The starting design is a 63-residue minibinder that lays a four-stranded sheet across helices and loops of its target, a bacterial 2-iminobutanoate/2-iminopropanoate deaminase.

Target: MKVVHSDKAPKALGPYAQAIETNGMIFCSGQTGIDPATNTLVDGLEAQTRQVLSNLGVVLQEAGSSPSRVIKTTVFLADMQDFPVMNEIYGEFFGEHKPARTTVQVAGLPLDARVEIECIALAG

Starting binder: GSSSKVETIELDNYVVKVFKEERNGKPYFQLWVRPRGSNAPEYVYFVRDEEEYREVLEELAKQ

Backbone model:
Amino acid sequence: MKVVHSDKAPKALGPYAQAIETNGMIFCSGQTGIDPATNTLVDGLEAQTRQVLSNLGVVLQEAGSSPSRVIKTTVFLADMQDFPVMNEIYGEFFGEHKPARTTVQVAGLPLDARVEIECIALAG
Amino acid sequence: GSSSKVETIELDNYVVKVFKEERNGKPYFQLWVRPRGSNAPEYVYFVRDEEEYREVLEELAKQ
């Protein structure tokens, strides 16, 4: 088991790792739209969605993996009405690669974030 | 707010999607860098300086 840590992603704010690598798989913690340089949540759904995906990208990169090796995502939305905007940006990030995906609305997210995404990927 | 500006830059070996934003009155850039032939981005850059942004693009263009 290998703990993954990138200084380019938001600092883990609790008893969890940014990701764990084991058995050829990488299990990434959920990311919100926190700017890793300021450690603050960015304003707006579009900016948060982009920041979430970028944060996952840098964690995957640290693990020697990439977005093209992601096999499963789970998208948590504070409001399902945000789905179309999230989905468009998500599609731009993954391009022609299409991970298995679950999307659900939740009662709340840390720091009143509008979106959080976690993923599972193949190790590099 | 959704005031970010999106640009796609075609380089010899990469397609770069750039999200230009302003945070606290300062420029902020996110770059999603996809090598040609890859189905998705392989590299992500966060850049907070216009000059550094140009340097990252110039370096990618050399590769």
């Amino acid at each position: 088991m290998k703990v993954v840590h990138s200084d380019k992603a938001p600092k883990a704010l609790g008893p969890y790792a940014q990701a764990i690598e084991t058995n050829g798989m990488i299990f990434c913690s959920g990311q919100t739209g926190i700017d890793p340089a300021t450690n603050t949540l960015v304003d707006g759904l579009e900016a948060q969605t982009r920041q979430v995906l970028s944060n996952l990208g840098v964690v995957l990169q640290e693990a020697g993996s990439s977005p093209s090796r992601v096999i499963k995502t789970t998208v948590f939305l504070a409001d399902m009405q945000d789905f179309p905007v999230m989905n468009e940006i998500y599609g731009e990030f993954f391009g022609e690669h299409k991970p298995a995906r679950t999307t659900v609305q939740v009662a709340g997210l840390p720091l009143d974030a509008r979106v959080e995404i976690e993923c599972i990927a193949l190790a590099g | 707010g959704s005031s970010s500006k999106v640009e796609t830059i075609e380089l010899d070996n990469y397609v770069v999607k750039v999200f230009k934003e302003e945070r606290n009155g300062k420029p902020y850039f996110q770059l999603w860098v996809r090598p040609r032939g890859s189905n998705a981005p392989e590299y992500v850059y966060f850049v907070r300086d216009e000059e550094e942004y140009r340097e990252v693009l110039e370096e990618l263009a050399k590769q």

In the middle of the sheet, binder W32 nestles among target R50, L53, E92 and F93 and hydrogen bonds to target S54. On one side, binder R23 and R48 form salt bridges with target D35. On the other, the binder loop from N39 to P41 meets the target around S68 and E96. All structures and outcomes here are computed predictions, not measurements. Every swap is in the binder, and each candidate is built on and compared with the current lead, initially this design.

## Q30->L

Q30, on strand 3, hydrogen bonds to target S54. Is predicted binding better after Q30->L, or not? Better, yes, and this becomes the current lead.

Leucine rests against target R50. The S54 bond disappears, as do hydrogen bonds from binder Y28 and E42, so nonpolar contact with the arginine's long stem may be worth more here.

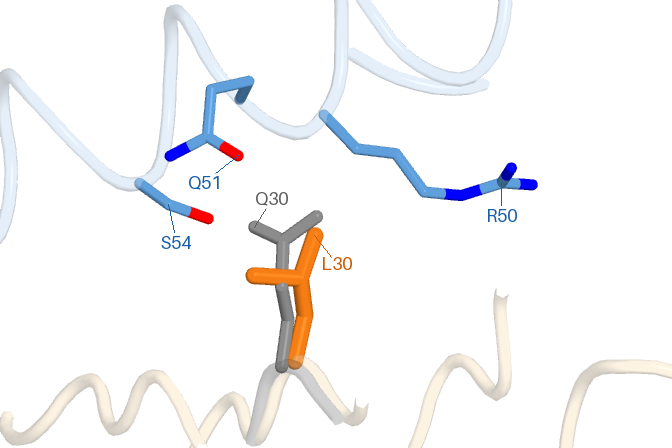
Q30->L, with the old side chain gray, the new one orange, and target R50, Q51 and S54 blue. Throughout, dashed lines are the polar contacts of just the one model drawn; the text goes by what most predictions agree on, which may be fewer bonds.

## A40->M/F46->I

Loop residue A40 touches target S68, while F46 on strand 4 lies against target P36, S54 and V58. Could A40->M/F46->I give the binder a tighter hold? Yes, a far tighter one is predicted, and both swaps carry forward.

Methionine keeps target S68 and reaches E96 and H97, while isoleucine retains target S54 and V58. The longer loop side chain plausibly fills empty space, though this pair alone cannot divide the credit.

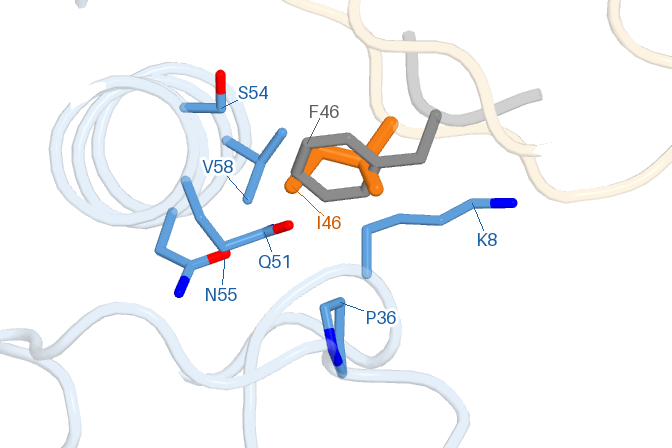
F46->I beside target K8, P36, Q51, S54, N55 and V58.

## L30->K

L30 now touches target R50 and Q51. Does the L30->K candidate still hold on as well as before? No, it is predicted to hold less well, so leucine stays.

Lysine keeps both neighbours, touches target S54 and hydrogen bonds to target Q51. The cost of partly burying a charge near the target's positive R50 probably outweighs these additions.

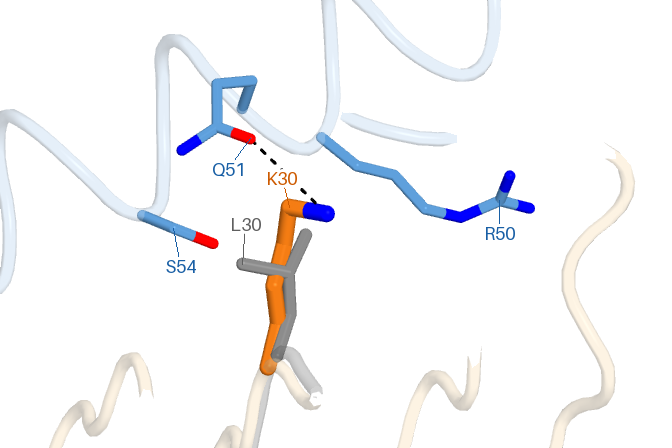
L30->K with target R50, Q51 and S54.

## K17->Y/L30->Q

K17, on strand 2, forms a salt bridge with target E92, and L30 meets target R50 and Q51. Would K17->Y/L30->Q bind less well than the current lead? Yes, less well in the model, and neither swap is kept.

Tyrosine finds no lasting partner, glutamine returns to target S54, and binder N39 loses its backbone bond to target E96. The missing charge pair, the missing leucine or both could be responsible.

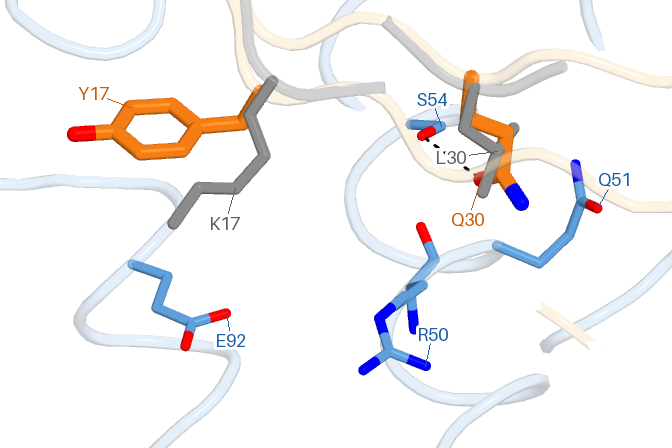
K17->Y/L30->Q near target R50, Q51, S54 and E92.

## F19->T/V44->Q

F19, on strand 2, leans on target R50. V44, on strand 4, touches target S54, G57 and F93, and its backbone bonds to target Q61. Is binding better after F19->T/V44->Q, or not? It is predicted to be far worse, and the lead stands.

The candidate cannot be placed reliably on the target, so its contacts are unknown. Making two hydrophobic interface residues polar may remove too much of the surface that seats the sheet.

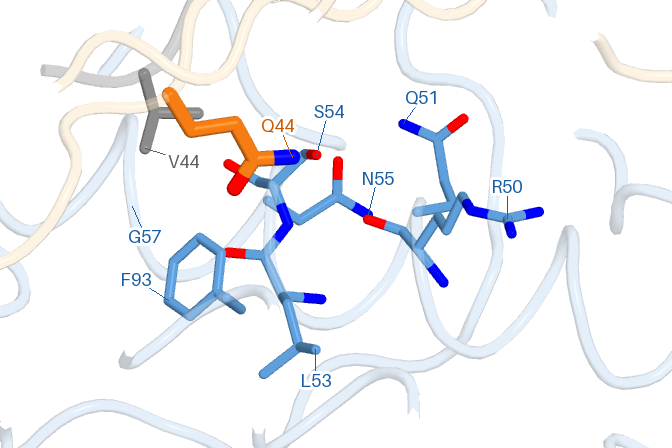
V44->Q, laid onto the earlier design's pose, with target R50, Q51, L53, S54, N55, G57 and F93.

## Y28->V/N39->K

Y28, on strand 3, touches target D35 and hydrogen bonds to target Q51. N39 meets target G95 and E96, pairing backbones with the latter. Could Y28->V/N39->K tighten the hold? No, the modelled hold stays similar, and the lead is unchanged.

Valine only grazes target D35, and lysine makes no steady contact. Binder E42 picks up target S66 and P67, which may offset the losses.

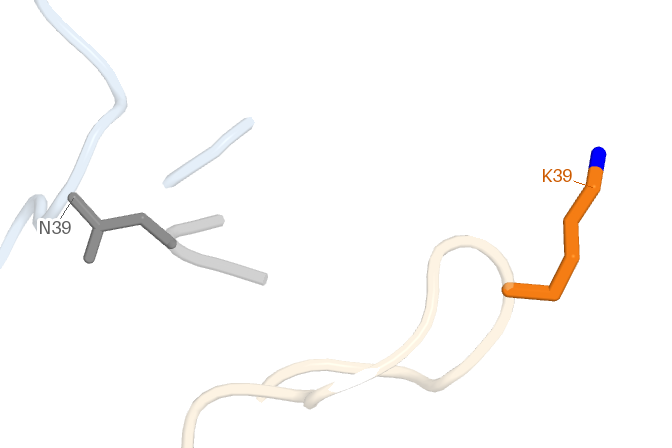
N39->K, with the old binder laid onto the new pose and no target residue near enough to draw.

## S4->V/V6->K

Neither S4 nor V6, both on strand 1, has a steady target contact in the current lead. Does S4->V/V6->K hold on as well as before? Yes, and even better by prediction, making it the new lead.

Valine brushes target R50, and lysine forms a salt bridge with target E92 despite lying near that positive arginine. The new charge pair is a plausible reason, although neither swap is tested alone.

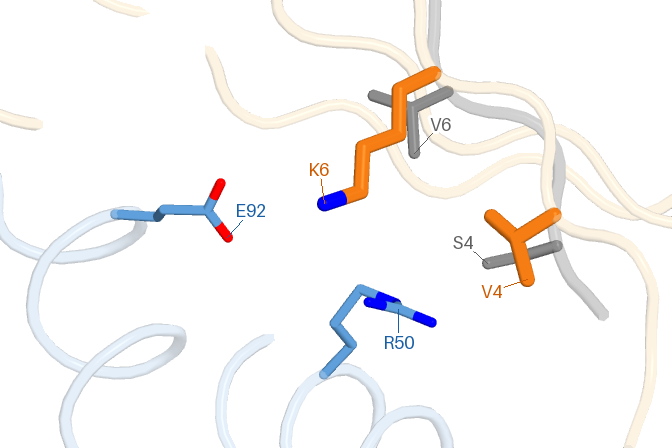
S4->V/V6->K beside target R50 and E92.

## N39->K/P41->V

N39 lies against target G95 and E96. P41 touches target P67, S68, F94 and H97, with backbone hydrogen bonding to S68. Would N39->K/P41->V bind less well than the current lead? Yes, weaker binding is predicted, so both are dropped.

Lysine gains a salt bridge to target E96, but valine trades target F94 and H97 for F93 and keeps only part of the bonding to S68. A less snug loop may outweigh the added attraction.

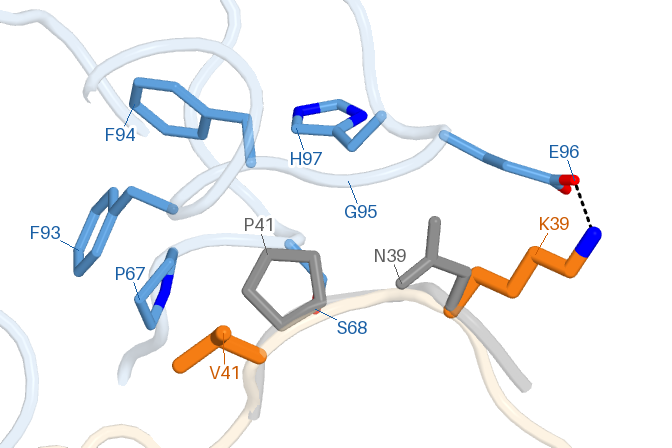
N39->K/P41->V with target P67, S68 and F93 through H97.

## R23->K/E42->N

R23, on strand 2, pairs with target D35 and hydrogen bonds to target Q51. E42, on strand 4, only skims target Q61, S66 and P67. Is binding better after R23->K/E42->N, or not? Computed binding is far worse, and the lead stays.

Lysine keeps the salt bridge but loses the Q51 bond. Asparagine bonds to the backbone of target E92 and F93, suggesting that this edge of the sheet shifts. Either change could do the damage.

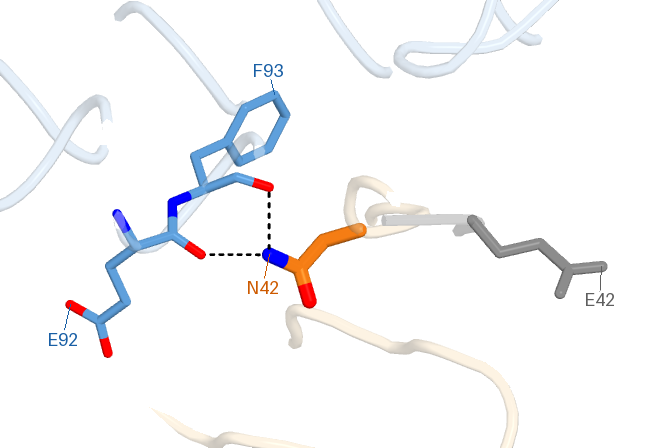
E42->N near target E92 and F93, with the old binder laid onto the new pose.

## L30->D/E42->T

L30 rests on target R50, while E42 lightly brushes target Q61, S66 and P67. Could L30->D/E42->T give a tighter hold? No, the predicted hold is far looser, and the pair is set aside.

Aspartate hydrogen bonds to target S54, and threonine reaches the backbone of target F93. Once more a polar residue at binder position 30 accompanies a decline, perhaps because it must shed water, but threonine may share the blame.

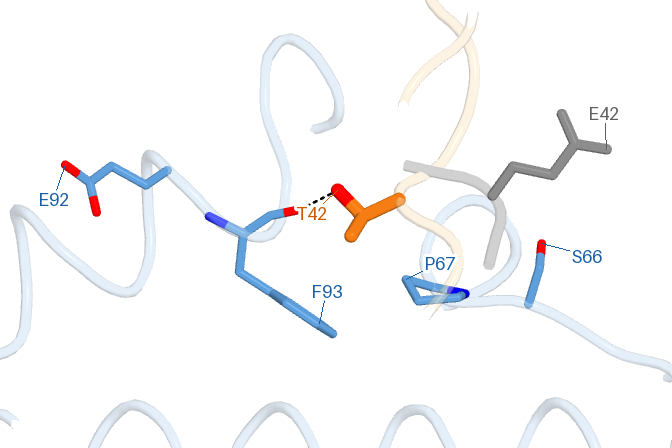
E42->T among target S66, P67, E92 and F93.

## W32->Y/R48->F

W32 contacts target R50, L53, E92 and F93 and bonds to S54, while loop residue R48 touches target A37. Does W32->Y/R48->F still hold on as well? No, it is expected to hold far less well and is not kept.

No trustworthy placement emerges. Tyrosine may be too small to replace tryptophan's broad ring system, though the effect of the other swap cannot be separated.

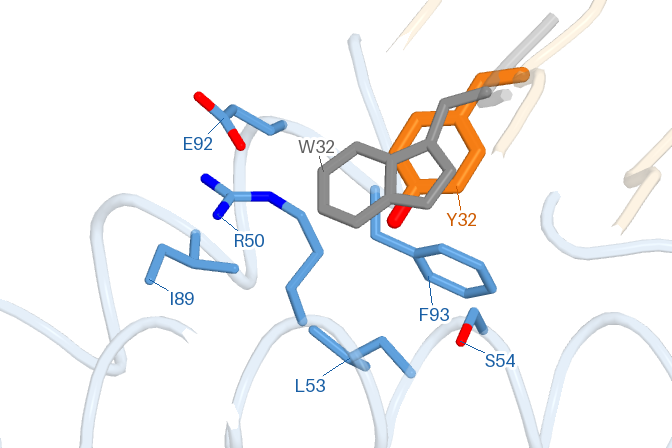
W32->Y with target R50, L53, S54, I89, E92 and F93.

## M40->A

M40 spans target S68, E96 and H97. Would M40->A bind less well than the current lead? Yes, according to the prediction, so methionine remains.

Alanine reaches only target S68, and its loop neighbours lose touch with target G95 and H97. This lone reversal shows that methionine contributes in its own right, probably through its reach.

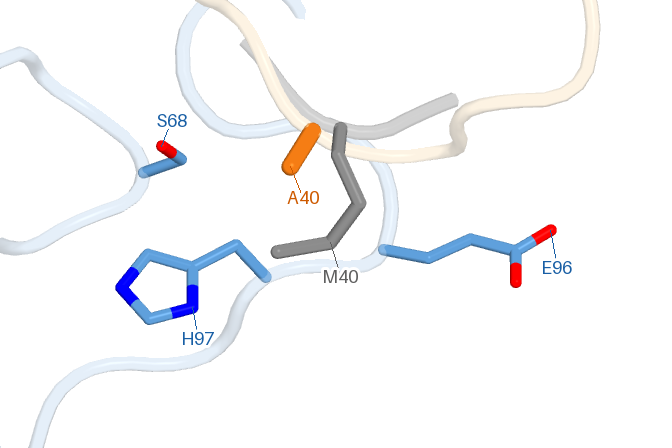
M40->A beside target S68, E96 and H97.

## P41->A

P41 fits against target P67, S68, F94 and H97, its backbone bonded to S68. Is binding better after P41->A, or not? It is far worse in the model, and proline stays.

Alanine retains only target P67, and the backbone bonds vanish. Proline's ring likely both fills this spot and holds the loop in a shape suited to bonding, which would also fit the earlier result with valine.

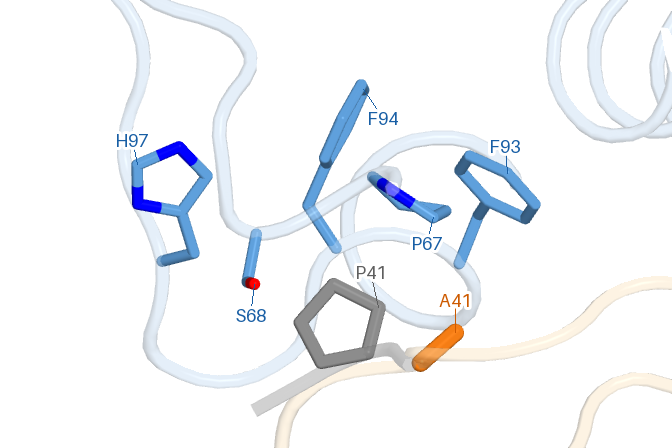
P41->A with target P67, S68, F93, F94 and H97.

## Y28->V/R48->E

Y28 hydrogen bonds to target D35 and Q51, and R48 rests on target A37. Could Y28->V/R48->E give a tighter hold? Yes, a tighter hold is predicted, and this becomes the current lead.

The local contacts do not explain it: valine gives up the hydrogen bonds, and glutamate, still on target A37, sits near the negative D35. The benefit may be indirect, since binder E21 now pairs with target R50, binder R23 touches target V42, and binder I46 reaches target P36.

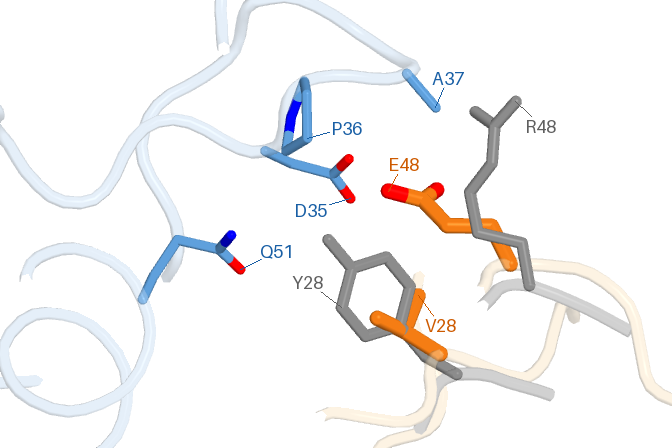
Y28->V/R48->E near target D35, P36, A37 and Q51.

## E42->T/E48->H

E42 grazes target Q61, S66 and P67, and E48 touches target A37 near D35. Does E42->T/E48->H hold on as well as before? No, its computed hold is weaker, so both glutamates stay.

Threonine meets target P67 and histidine hydrogen bonds to target D35. However, the binder's 39–41 loop loses contacts, including a backbone bond to target S68, which may account for the decline.

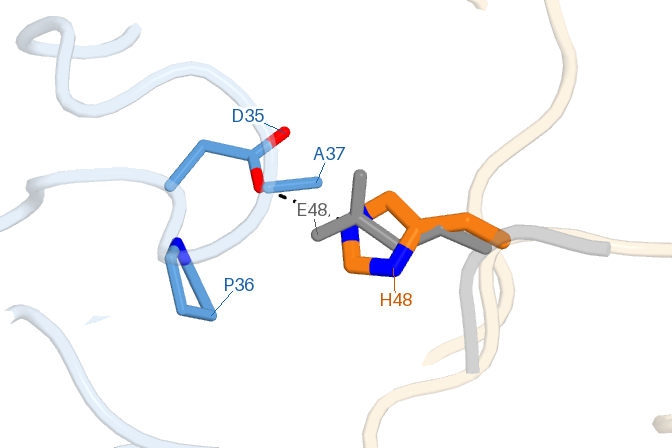
E48->H beside target D35, P36 and A37.

## E7->M/E48->H

E7, on strand 1, has no steady target partner, while E48 sits by target A37 and D35. Would E7->M/E48->H bind less well than the current lead? No, it is predicted to bind about as well, and the lead is retained.

Methionine finds no partner either. Histidine again bonds to target D35, while binder K17 loses its bridge to target E92. Histidine seems tolerated, which points to E42->T as the likelier problem in the previous candidate.

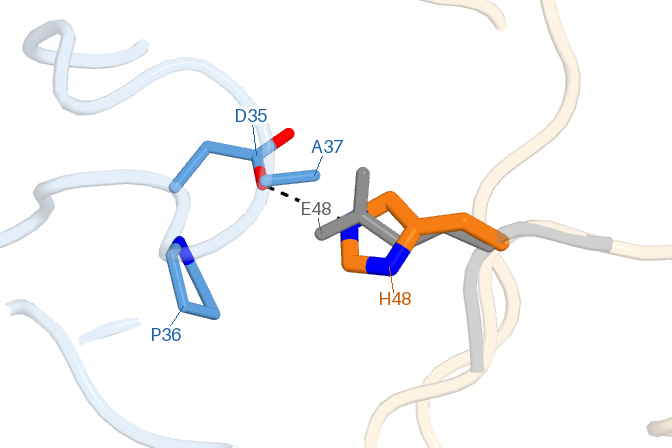
E48->H in this candidate, with target D35, P36 and A37.

## V15->E

V15, on strand 2, makes no lasting contact with the target. Is binding better after V15->E, or not? Not better: predicted binding is essentially unchanged, and valine stays.

Glutamate also fails to engage the target, which probably explains why the added charge matters so little.

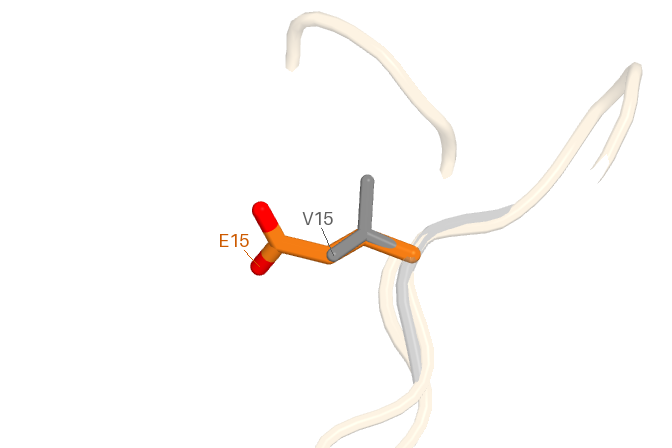
V15->E, with no target residue close enough to draw.

## The resulting design and what the target wants

The best design overall carries S4->V/V6->K/Y28->V/Q30->L/A40->M/F46->I/R48->E. It is predicted to bind far better than the start, with a confidently modelled interface.

Final binder: GSSVKKETIELDNYVVKVFKEERNGKPVFLLWVRPRGSNMPEYVYIVEDEEEYREVLEELAKQ

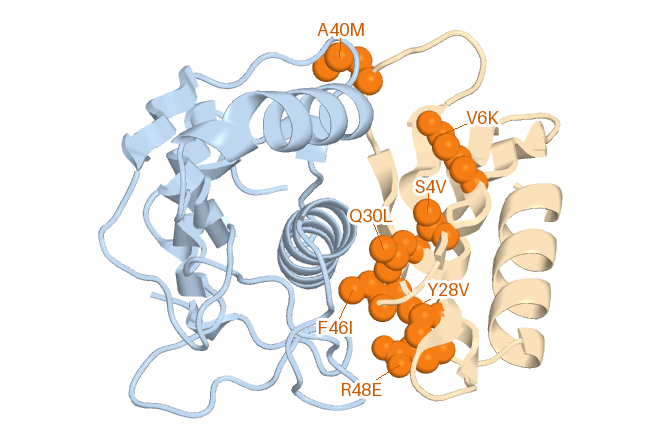
The whole final complex, with the target pale blue, the binder pale orange, and side chains that differ from the start as orange spheres.

The predictions favor a hydrophobic sheet face over the target helix running through R50, S54 and V58. On the binder, that means a large aromatic at W32 and leucine at position 30, surrounded by nonpolar F19, V44 and I46. Single swaps support the leucine, while evidence for the others comes from contacts and paired swaps.

They also favor a closely fitted binder loop, with a long side chain at M40 reaching target E96 and H97, and a rigid P41 bonding through its backbone to target S68. Around the rim, the favored design matches charges: binder K6 and K17 with target E92, binder E21 with target R50, and binder R23 with target D35. Binder positions 7, 15, 28 and 48 appear more forgiving.

The predictions argue against polar or charged residues at binder position 30, shortening M40 and replacing P41. Paired swaps also counsel against shrinking W32, making F19 and V44 polar, or altering R23 and E42. An extra hydrogen bond or salt bridge does not appear to repay disturbing the hydrophobic centre or the fit of the loop.